How do you grip a surface that offers both exposed backbone and greasy side chains, with charged residues around its rim? That is the problem posed by our target, a FeoA-like domain-containing protein of ferrous iron transport from Methanomicrobia. Every structure and effect I describe is computed, with each effect coming from a comparison of predicted interfaces, and nothing is measured.

Here is the target: MMLTDLNSNDRARVTAIVGGHGFRQQLALRGIADGCTVKIISCSRGPVIVEVKGSILALGRGMAQKIRVMRLNS

And here is our starting binder, a nanobody: EVQLLESGGGLVQPGGSLRLSCAASGRTFGIIYMAWFRQAPGKERELVSEIESDGITDYADSVKGRFTISRDNSKNTLYLQMNSLKPEDTAVYYCNAVRVVRRRVYHYWGQGTLVTVSS

A model of the two together, with the target as the first chain:
């Protein structure tokens, strides 16, 4: 499933990032890489707002659609 | 809080160009995302282009290669350079911003600027 499929307050693990070297590296610098855990703060028709490693980030829906995730069971 | 004011819309012939501006004023500290959306008559509002605080940009497939988003941090102004315009680009274009302060998320929208592409 993609990051854009999650709901507010969902937690998930990143399983893949679809994109080139630069895109993947820029996300990694912000703490988003394979295996990391993210929490959805808000999602709407605009960007997906996530918390990762204590920081809050805005990801455009185009970028968020390139991030594959697995929802974590509570 | 934050006010967004779009300008630069107008009537242009197919193949022409326009540059949209969105001036952000007020409490602009903490803006981490800005974008252009558009809404054509009878359609839902759709994302055109976006830019994040680190400068990462993205575009809808329908405008890729023709439109360029940019931001002037010194003027708190977002731009959209629209080249090779088509009648299908006719819409009201809206500026959108997301601001985060102490884990609170705020969304702002401008009133829009009309772009008409017609011969």
């Amino acid at each position: 499933m993609m990051l854009t499929d999650l709901n507010s307050n969902d937690r998930a693990r990143v399983t893949a990032i679809v994109g080139g070297h630069g895109f993947r590296q820029q996300l990694a610098l912000r703490g988003i890489a394979d295996g990391c855990t993210v929490k959805i703060i808000s999602c709407s028709r605009g960007p997906v707002i996530v918390e990762v490693k204590g920081s809050i980030l805005a990801l455009g829906r185009g970028m968020a659609q390139k991030i594959r995730v697995m929802r974590l069971n509570s | 809080e934050v006010q967004l004011l779009e300008s630069g819309g107008g009537l242009v012939q197919p193949g022409g160009s326009l540059r949209l501006s969105c001036a952000a004023s007020g409490r602009t500290f903490g803006i981490i995302y800005m974008a252009w959306f558009r809404q054509a008559p009878g359609k839902e509002r759709e994302l055109v282009s976006e830019i994040e605080s680190d400068g990462i940009t993205d575009y809808a497939d329908s405008v890729k290669g023709r439109f360029t988003i940019s931001r002037d941090n010194s003027k708190n102004t977002l731009y959209l350079q629209m080249n090779s315009l088509k009648p299908e680009d006719t819409a009201v274009y809206y500026c959108n911003a997301v601001r985060v302060v102490r884990r609170r998320v705020y969304h702002y929208w401008g009133q829009g600027t009309l772009v008409t592409v017609s011969s």

Numbering runs sequentially along each chain, without an antibody scheme. Each candidate is built on the parent, the best design so far.

We begin with Y33F and E50Y. The binder's Tyr33, in CDR1, rests on target Pro47 and Ala58, while its Glu50, in CDR2, lies against Gly60. This variant of the parent is a weaker predicted binder. It has no reliable placement on the target, and either the lost hydroxyl or the bulky new ring could be responsible.

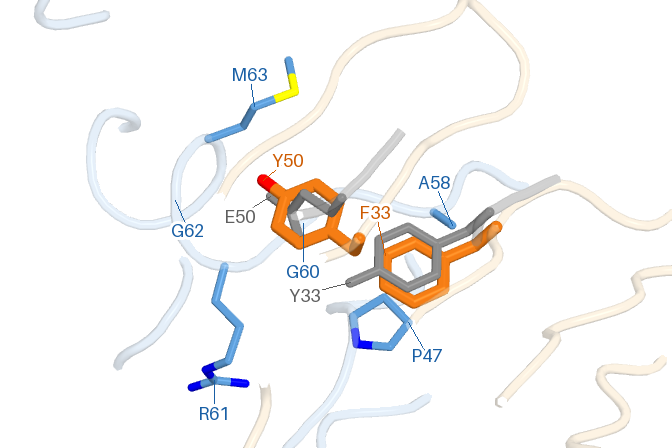
Y33F and E50Y near target Pro47, Ala58 and Gly60, with old side chains gray, new ones orange and target residues blue. In every panel, a dashed line is a polar contact in that particular model; only those that persist from model to model count as bonds in the text.

Next come D54Y and V105Y. Asp54 in CDR2 forms a salt bridge with target Arg30, and Val105 in CDR3 touches target Ile49. For this binder, the pair is predicted to be binding-neutral. Tyr54 leans on Arg30 and Tyr105 extends to target Ile41 and Ser42, but the binder's Glu52 loses a backbone hydrogen bond. Added packing may simply offset lost polar contacts.

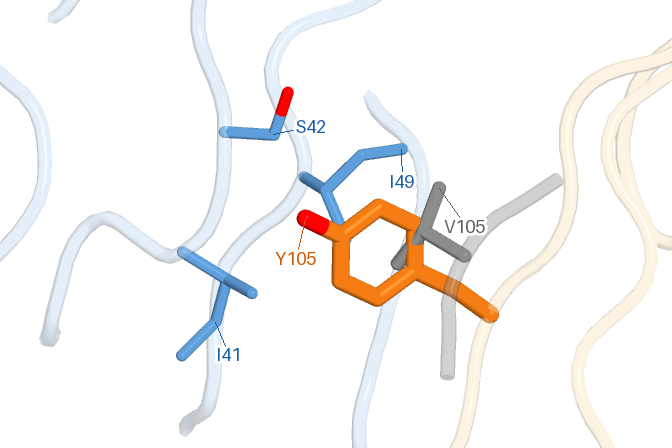
V105Y beside target Ile41, Ser42 and Ile49.

Now take I32V and Y33A, both in CDR1. Ile32 covers target Leu57 and Ala58, next to Tyr33 on Pro47. Relative to the parent, these changes are likely detrimental to predicted binding. The complex becomes uncertain, perhaps because shrinking both neighbors leaves the target strand poorly covered.

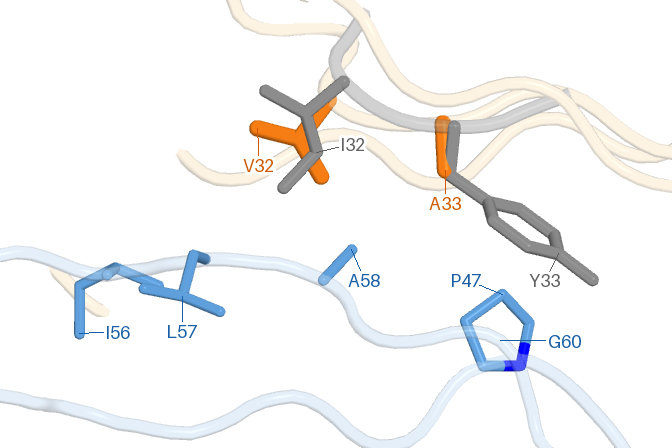
Y33A and I32V near target Pro47, Leu57 and Ala58.

Moving to CDR2, we have E52I and I56Q. Glu52 pairs with target Arg30 and hydrogen-bonds to the Gly60 backbone, while the binder's Ile56 meets Gln26 and Met63. Against the parent, the prediction is roughly equivalent. Ile52 sits against Arg30 and Met63, and Gln56 keeps Met63, so nonpolar contact can apparently replace this salt bridge.

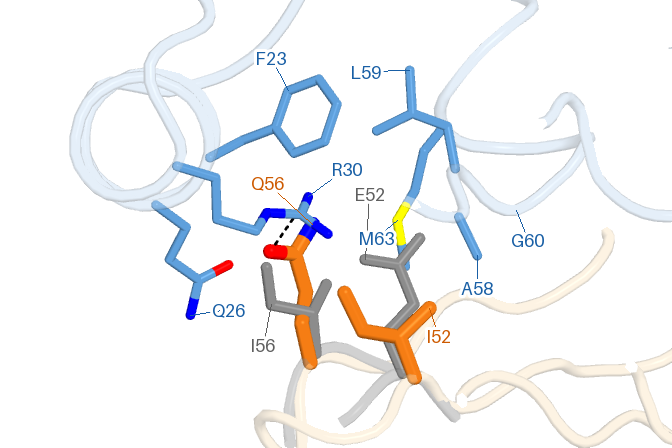
E52I and I56Q near target Gln26, Arg30 and Met63.

With I32T and E50P, we alter the binder's contacts with target Leu57 and Ala58, and with Gly60. The modelled association seems to deteriorate. No dependable arrangement emerges. Proline may disturb the binder's strand, though threonine could contribute too.

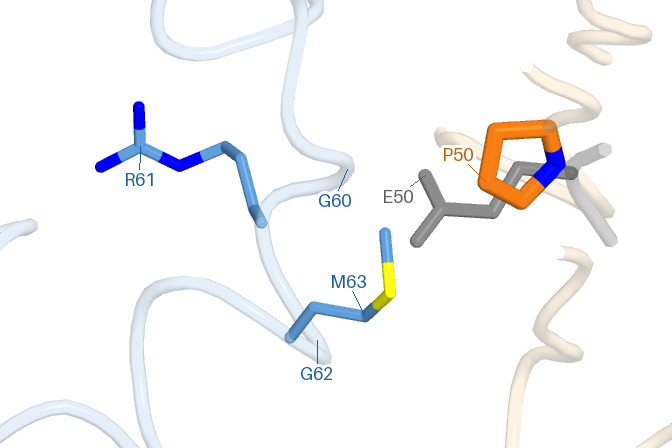
E50P beside target Gly60, Arg61, Gly62 and Met63.

In CDR3 we try V98L and R103K. Val98 grazes target Pro47 and Ile49, while Arg103 pairs with Glu51 and lies on the target's Ile56. The calculation suggests poorer binding. Without a trustworthy complex, I can only speculate that lysine lacks arginine's reach or that leucine crowds the interface.

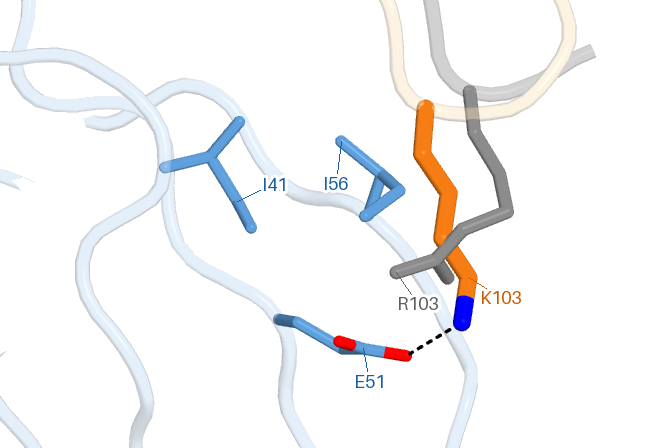
R103K near target Ile41, Glu51 and Ile56.

Consider Y33I with D58L. Tyr33 sits on target Pro47 and Ala58, and Asp58 in CDR2 only brushes Gly62 and Met63. This candidate is expected to bind more weakly than the parent. Its position is unresolved, possibly because branched isoleucine cannot imitate a flat ring.

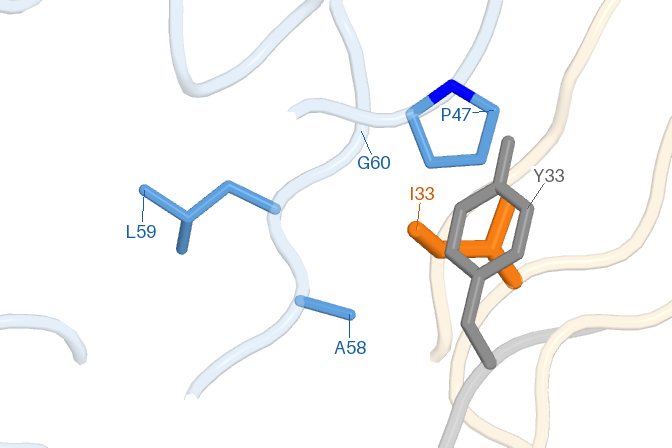
Y33I near target Pro47, Ala58, Leu59 and Gly60.

I32S and Y33F change the CDR1 pair that covers target Pro47, Leu57 and Ala58. Together they hinder predicted binding. The model cannot settle on a complex. Phenylalanine keeps the ring, so the hydroxyl may matter, but serine is a suspect too.

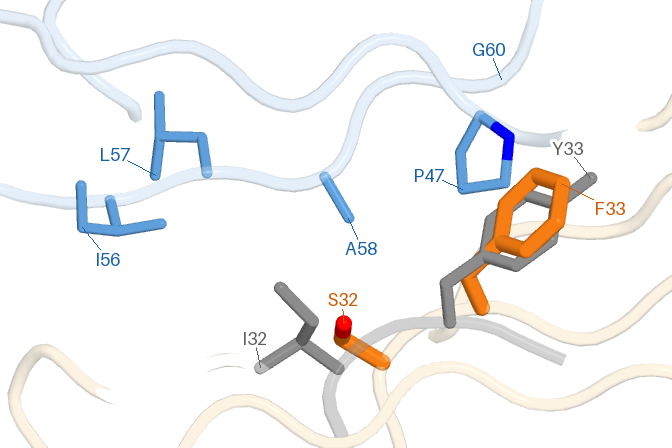
Y33F and I32S near target Pro47, Leu57 and Ala58.

Now I32S comes with I56T, trimming the binder's isoleucines that touch target Leu57 and Ala58, and Gln26 and Met63. The combination is likely neutral for predicted binding. Both smaller residues merely skim the target, and Tyr33 shifts from Ala58 to Gly60. Since Ser32 is tolerated here, Y33F becomes the likelier cause of the previous loss.

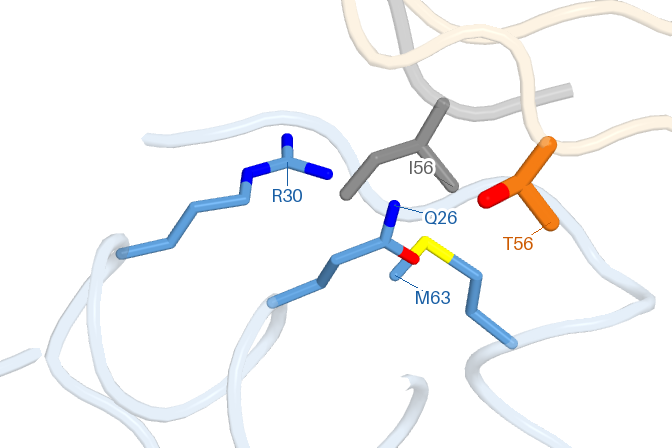
I56T near target Gln26, Arg30 and Met63.

Then we have Y33L and D54Y, replacing the ring on target Pro47 and the salt bridge to Arg30. Versus the parent, computed binding is weaker. No convincing pose remains. D54Y was tolerated earlier, so suspicion again falls on position 33.

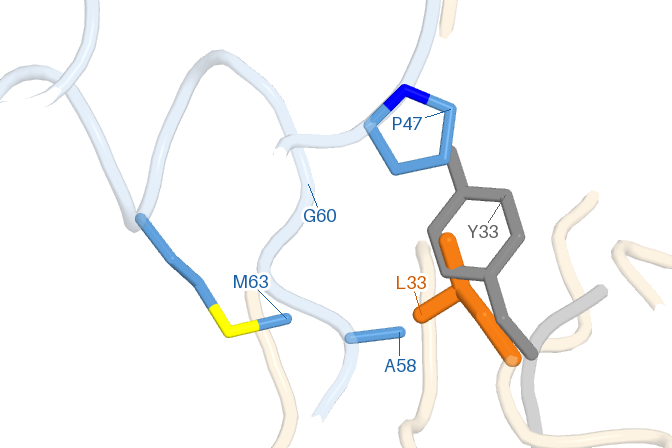
Y33L near target Pro47, Ala58 and Gly60.

With E50K and V100P, we change the glutamate beside target Gly60 and a CDR3 valine resting on the target's Ile56. Association seems to worsen in the model. The docking is uncertain. Lysine may be unwelcome near target Arg61, or proline may distort the loop.

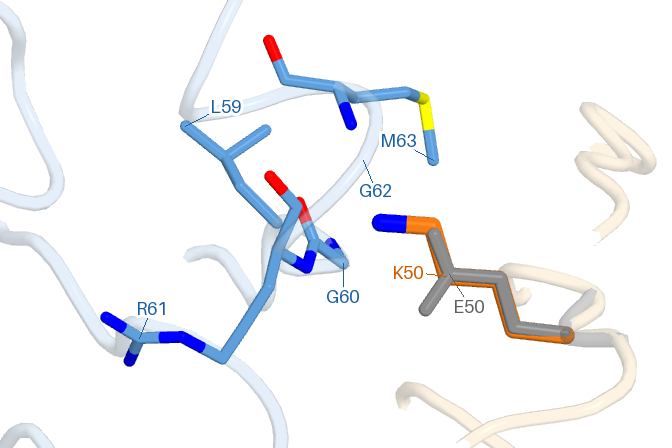
E50K, laid onto the earlier design's pose, near target Gly60, Arg61 and Gly62.

Next are I32L and E52Q. Ile32 contacts target Leu57 and Ala58, while Glu52 engages Arg30 and Gly60. The prediction suggests essentially unchanged binding. Leu32 makes only light contact, and Gln52 hydrogen-bonds to Arg30 and touches Leu59. Again, position 52 seems not to need a charge.

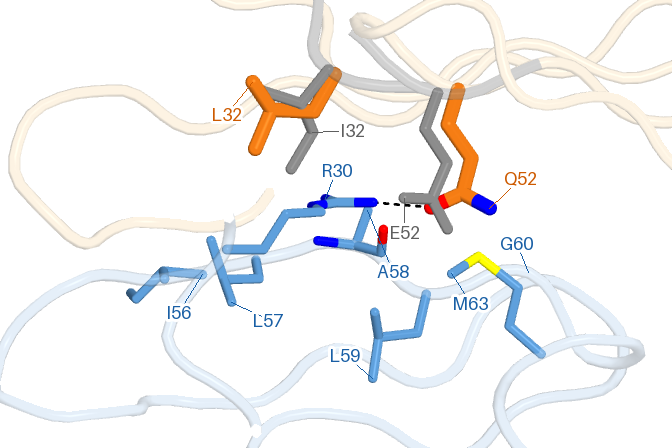
E52Q and I32L near target Arg30, Ala58 and Leu59.

Y33I and R103F replace the tyrosine on target Pro47 and the arginine paired with Glu51. This variant is a weaker binder in the model. It finds no clear seat, plausibly from losing the tyrosine, the salt bridge or both.

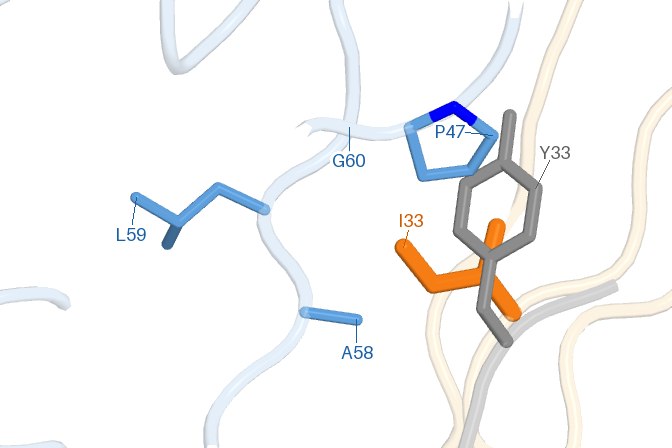
Y33I beside target Pro47, Ala58, Leu59 and Gly60.

Now consider E52Y and V100I. Glu52 holds target Arg30 and the Gly60 backbone, and Val100 touches the target's Ile56. These changes help predicted binding, and this candidate becomes the parent. Tyr52 gives up the salt bridge but keeps the backbone bond and lies against Met63, while Ile100 stays on target Ile56. Fuller nonpolar packing may explain the gain, though we cannot divide the credit.

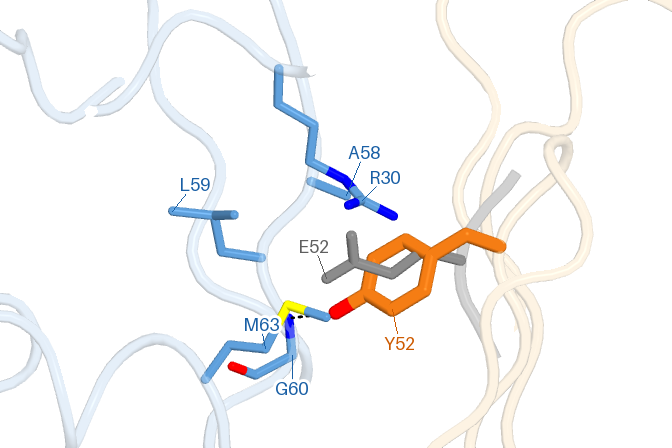
E52Y near target Arg30, Gly60 and Met63.

From here we try E50R and I100V. Glu50 now lightly touches target Gly60, Arg61 and Met63, and Ile100 rests on the target's Ile56. Relative to the parent, the pair is likely very detrimental to predicted binding. The pose is no longer credible. Valine served at position 100 before, so I suspect the arginine, bulky and positive near target Arg61.

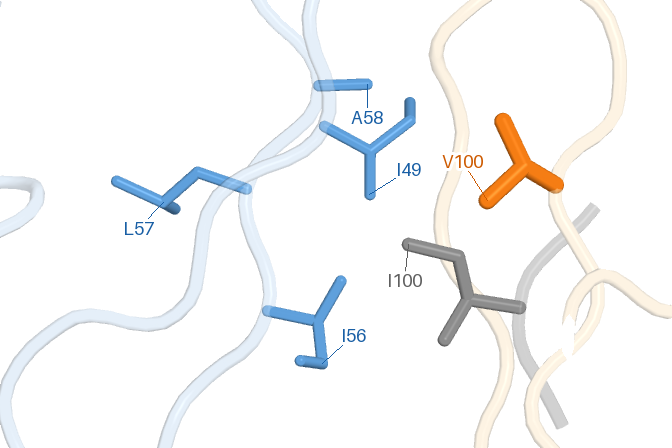
I100V near target Ile49, Ile56, Leu57 and Ala58.

Take I32V with D58Y. Ile32 touches target Ala58, while Asp58 has no consistent partner. Against the parent, predicted binding is much stronger, and we carry both changes forward. Tyr58 lies over target Gly62 and hydrogen-bonds to Gln65, whereas Val32 hardly reaches Ala58. The binder's Glu50 gains a bond to the Gly62 backbone, and its Leu47 meets Arg61. Glycine leaves room for a ring, so Tyr58 is the plausible driver, although it is not tested alone.

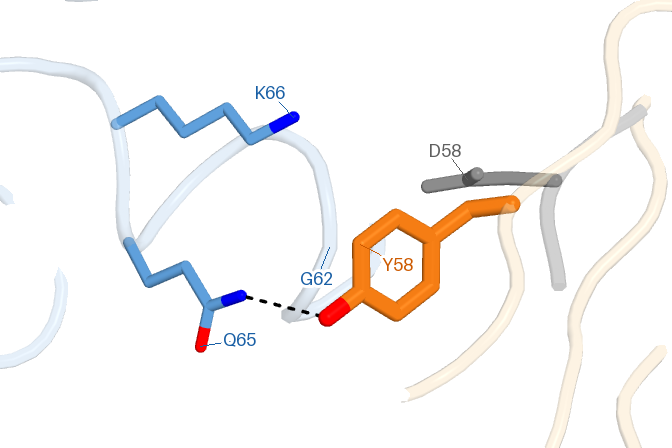
D58Y near target Gly62, Gln65 and Lys66.

With I56F and H107N, we change the binder's Ile56, on target Gln26, and its CDR3 His107, on Ile49. The modelled association seems to improve, giving a new parent. Phe56 spans Gln26 and Met63, while Asn107 only grazes target Ser44. The wider ring may fill the space between those helices, but the asparagine could also contribute.

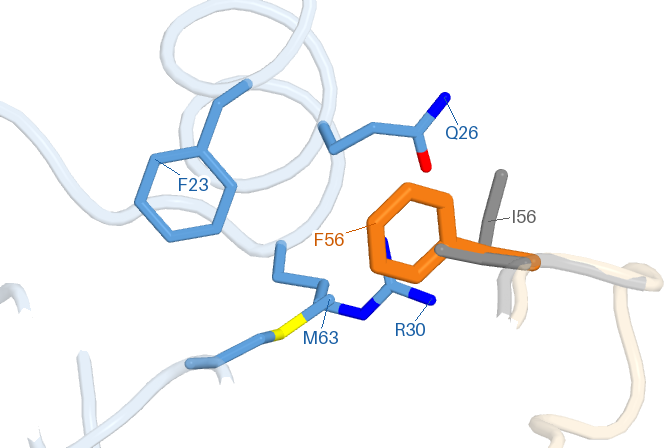
I56F near target Phe23, Gln26, Arg30 and Met63.

That design is our best overall, carrying I32V, E52Y, I56F, D58Y, V100I and H107N. It has a confident modelled interface and is predicted to bind far better than the start.

Here is its sequence: EVQLLESGGGLVQPGGSLRLSCAASGRTFGIVYMAWFRQAPGKERELVSEIYSDGFTYYADSVKGRFTISRDNSKNTLYLQMNSLKPEDTAVYYCNAVRIVRRRVYNYWGQGTLVTVSS

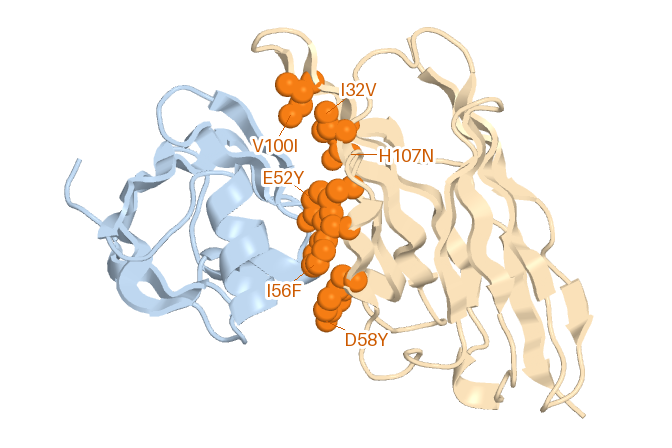
The whole final complex, with the target pale blue, the binder pale orange and side chains that differ from the start as orange spheres.

So what does this target want? The predictions favor aromatic residues in CDR2: tyrosine at 52 reaching the target's Gly60 backbone, phenylalanine at 56 across Gln26 and Met63, and tyrosine at 58 over Gly62, bonding to Gln65. In CDR3, they favor aliphatic residues at 98 and 100 against the target's Pro47 and its Ile56 to Ala58 strand.

They also favor keeping the binder's Tyr33 on target Pro47 and Gly60, its Glu50 bonded to the Arg61 and Gly62 backbone, and its Arg103 paired with Glu51. Every candidate replacing one of these fares worse, though always with a second change present. Binder positions 32, 54 and 105 look more forgiving. The changes to avoid, on these predictions, are removing Tyr33, even for phenylalanine, and putting a positive charge at position 50.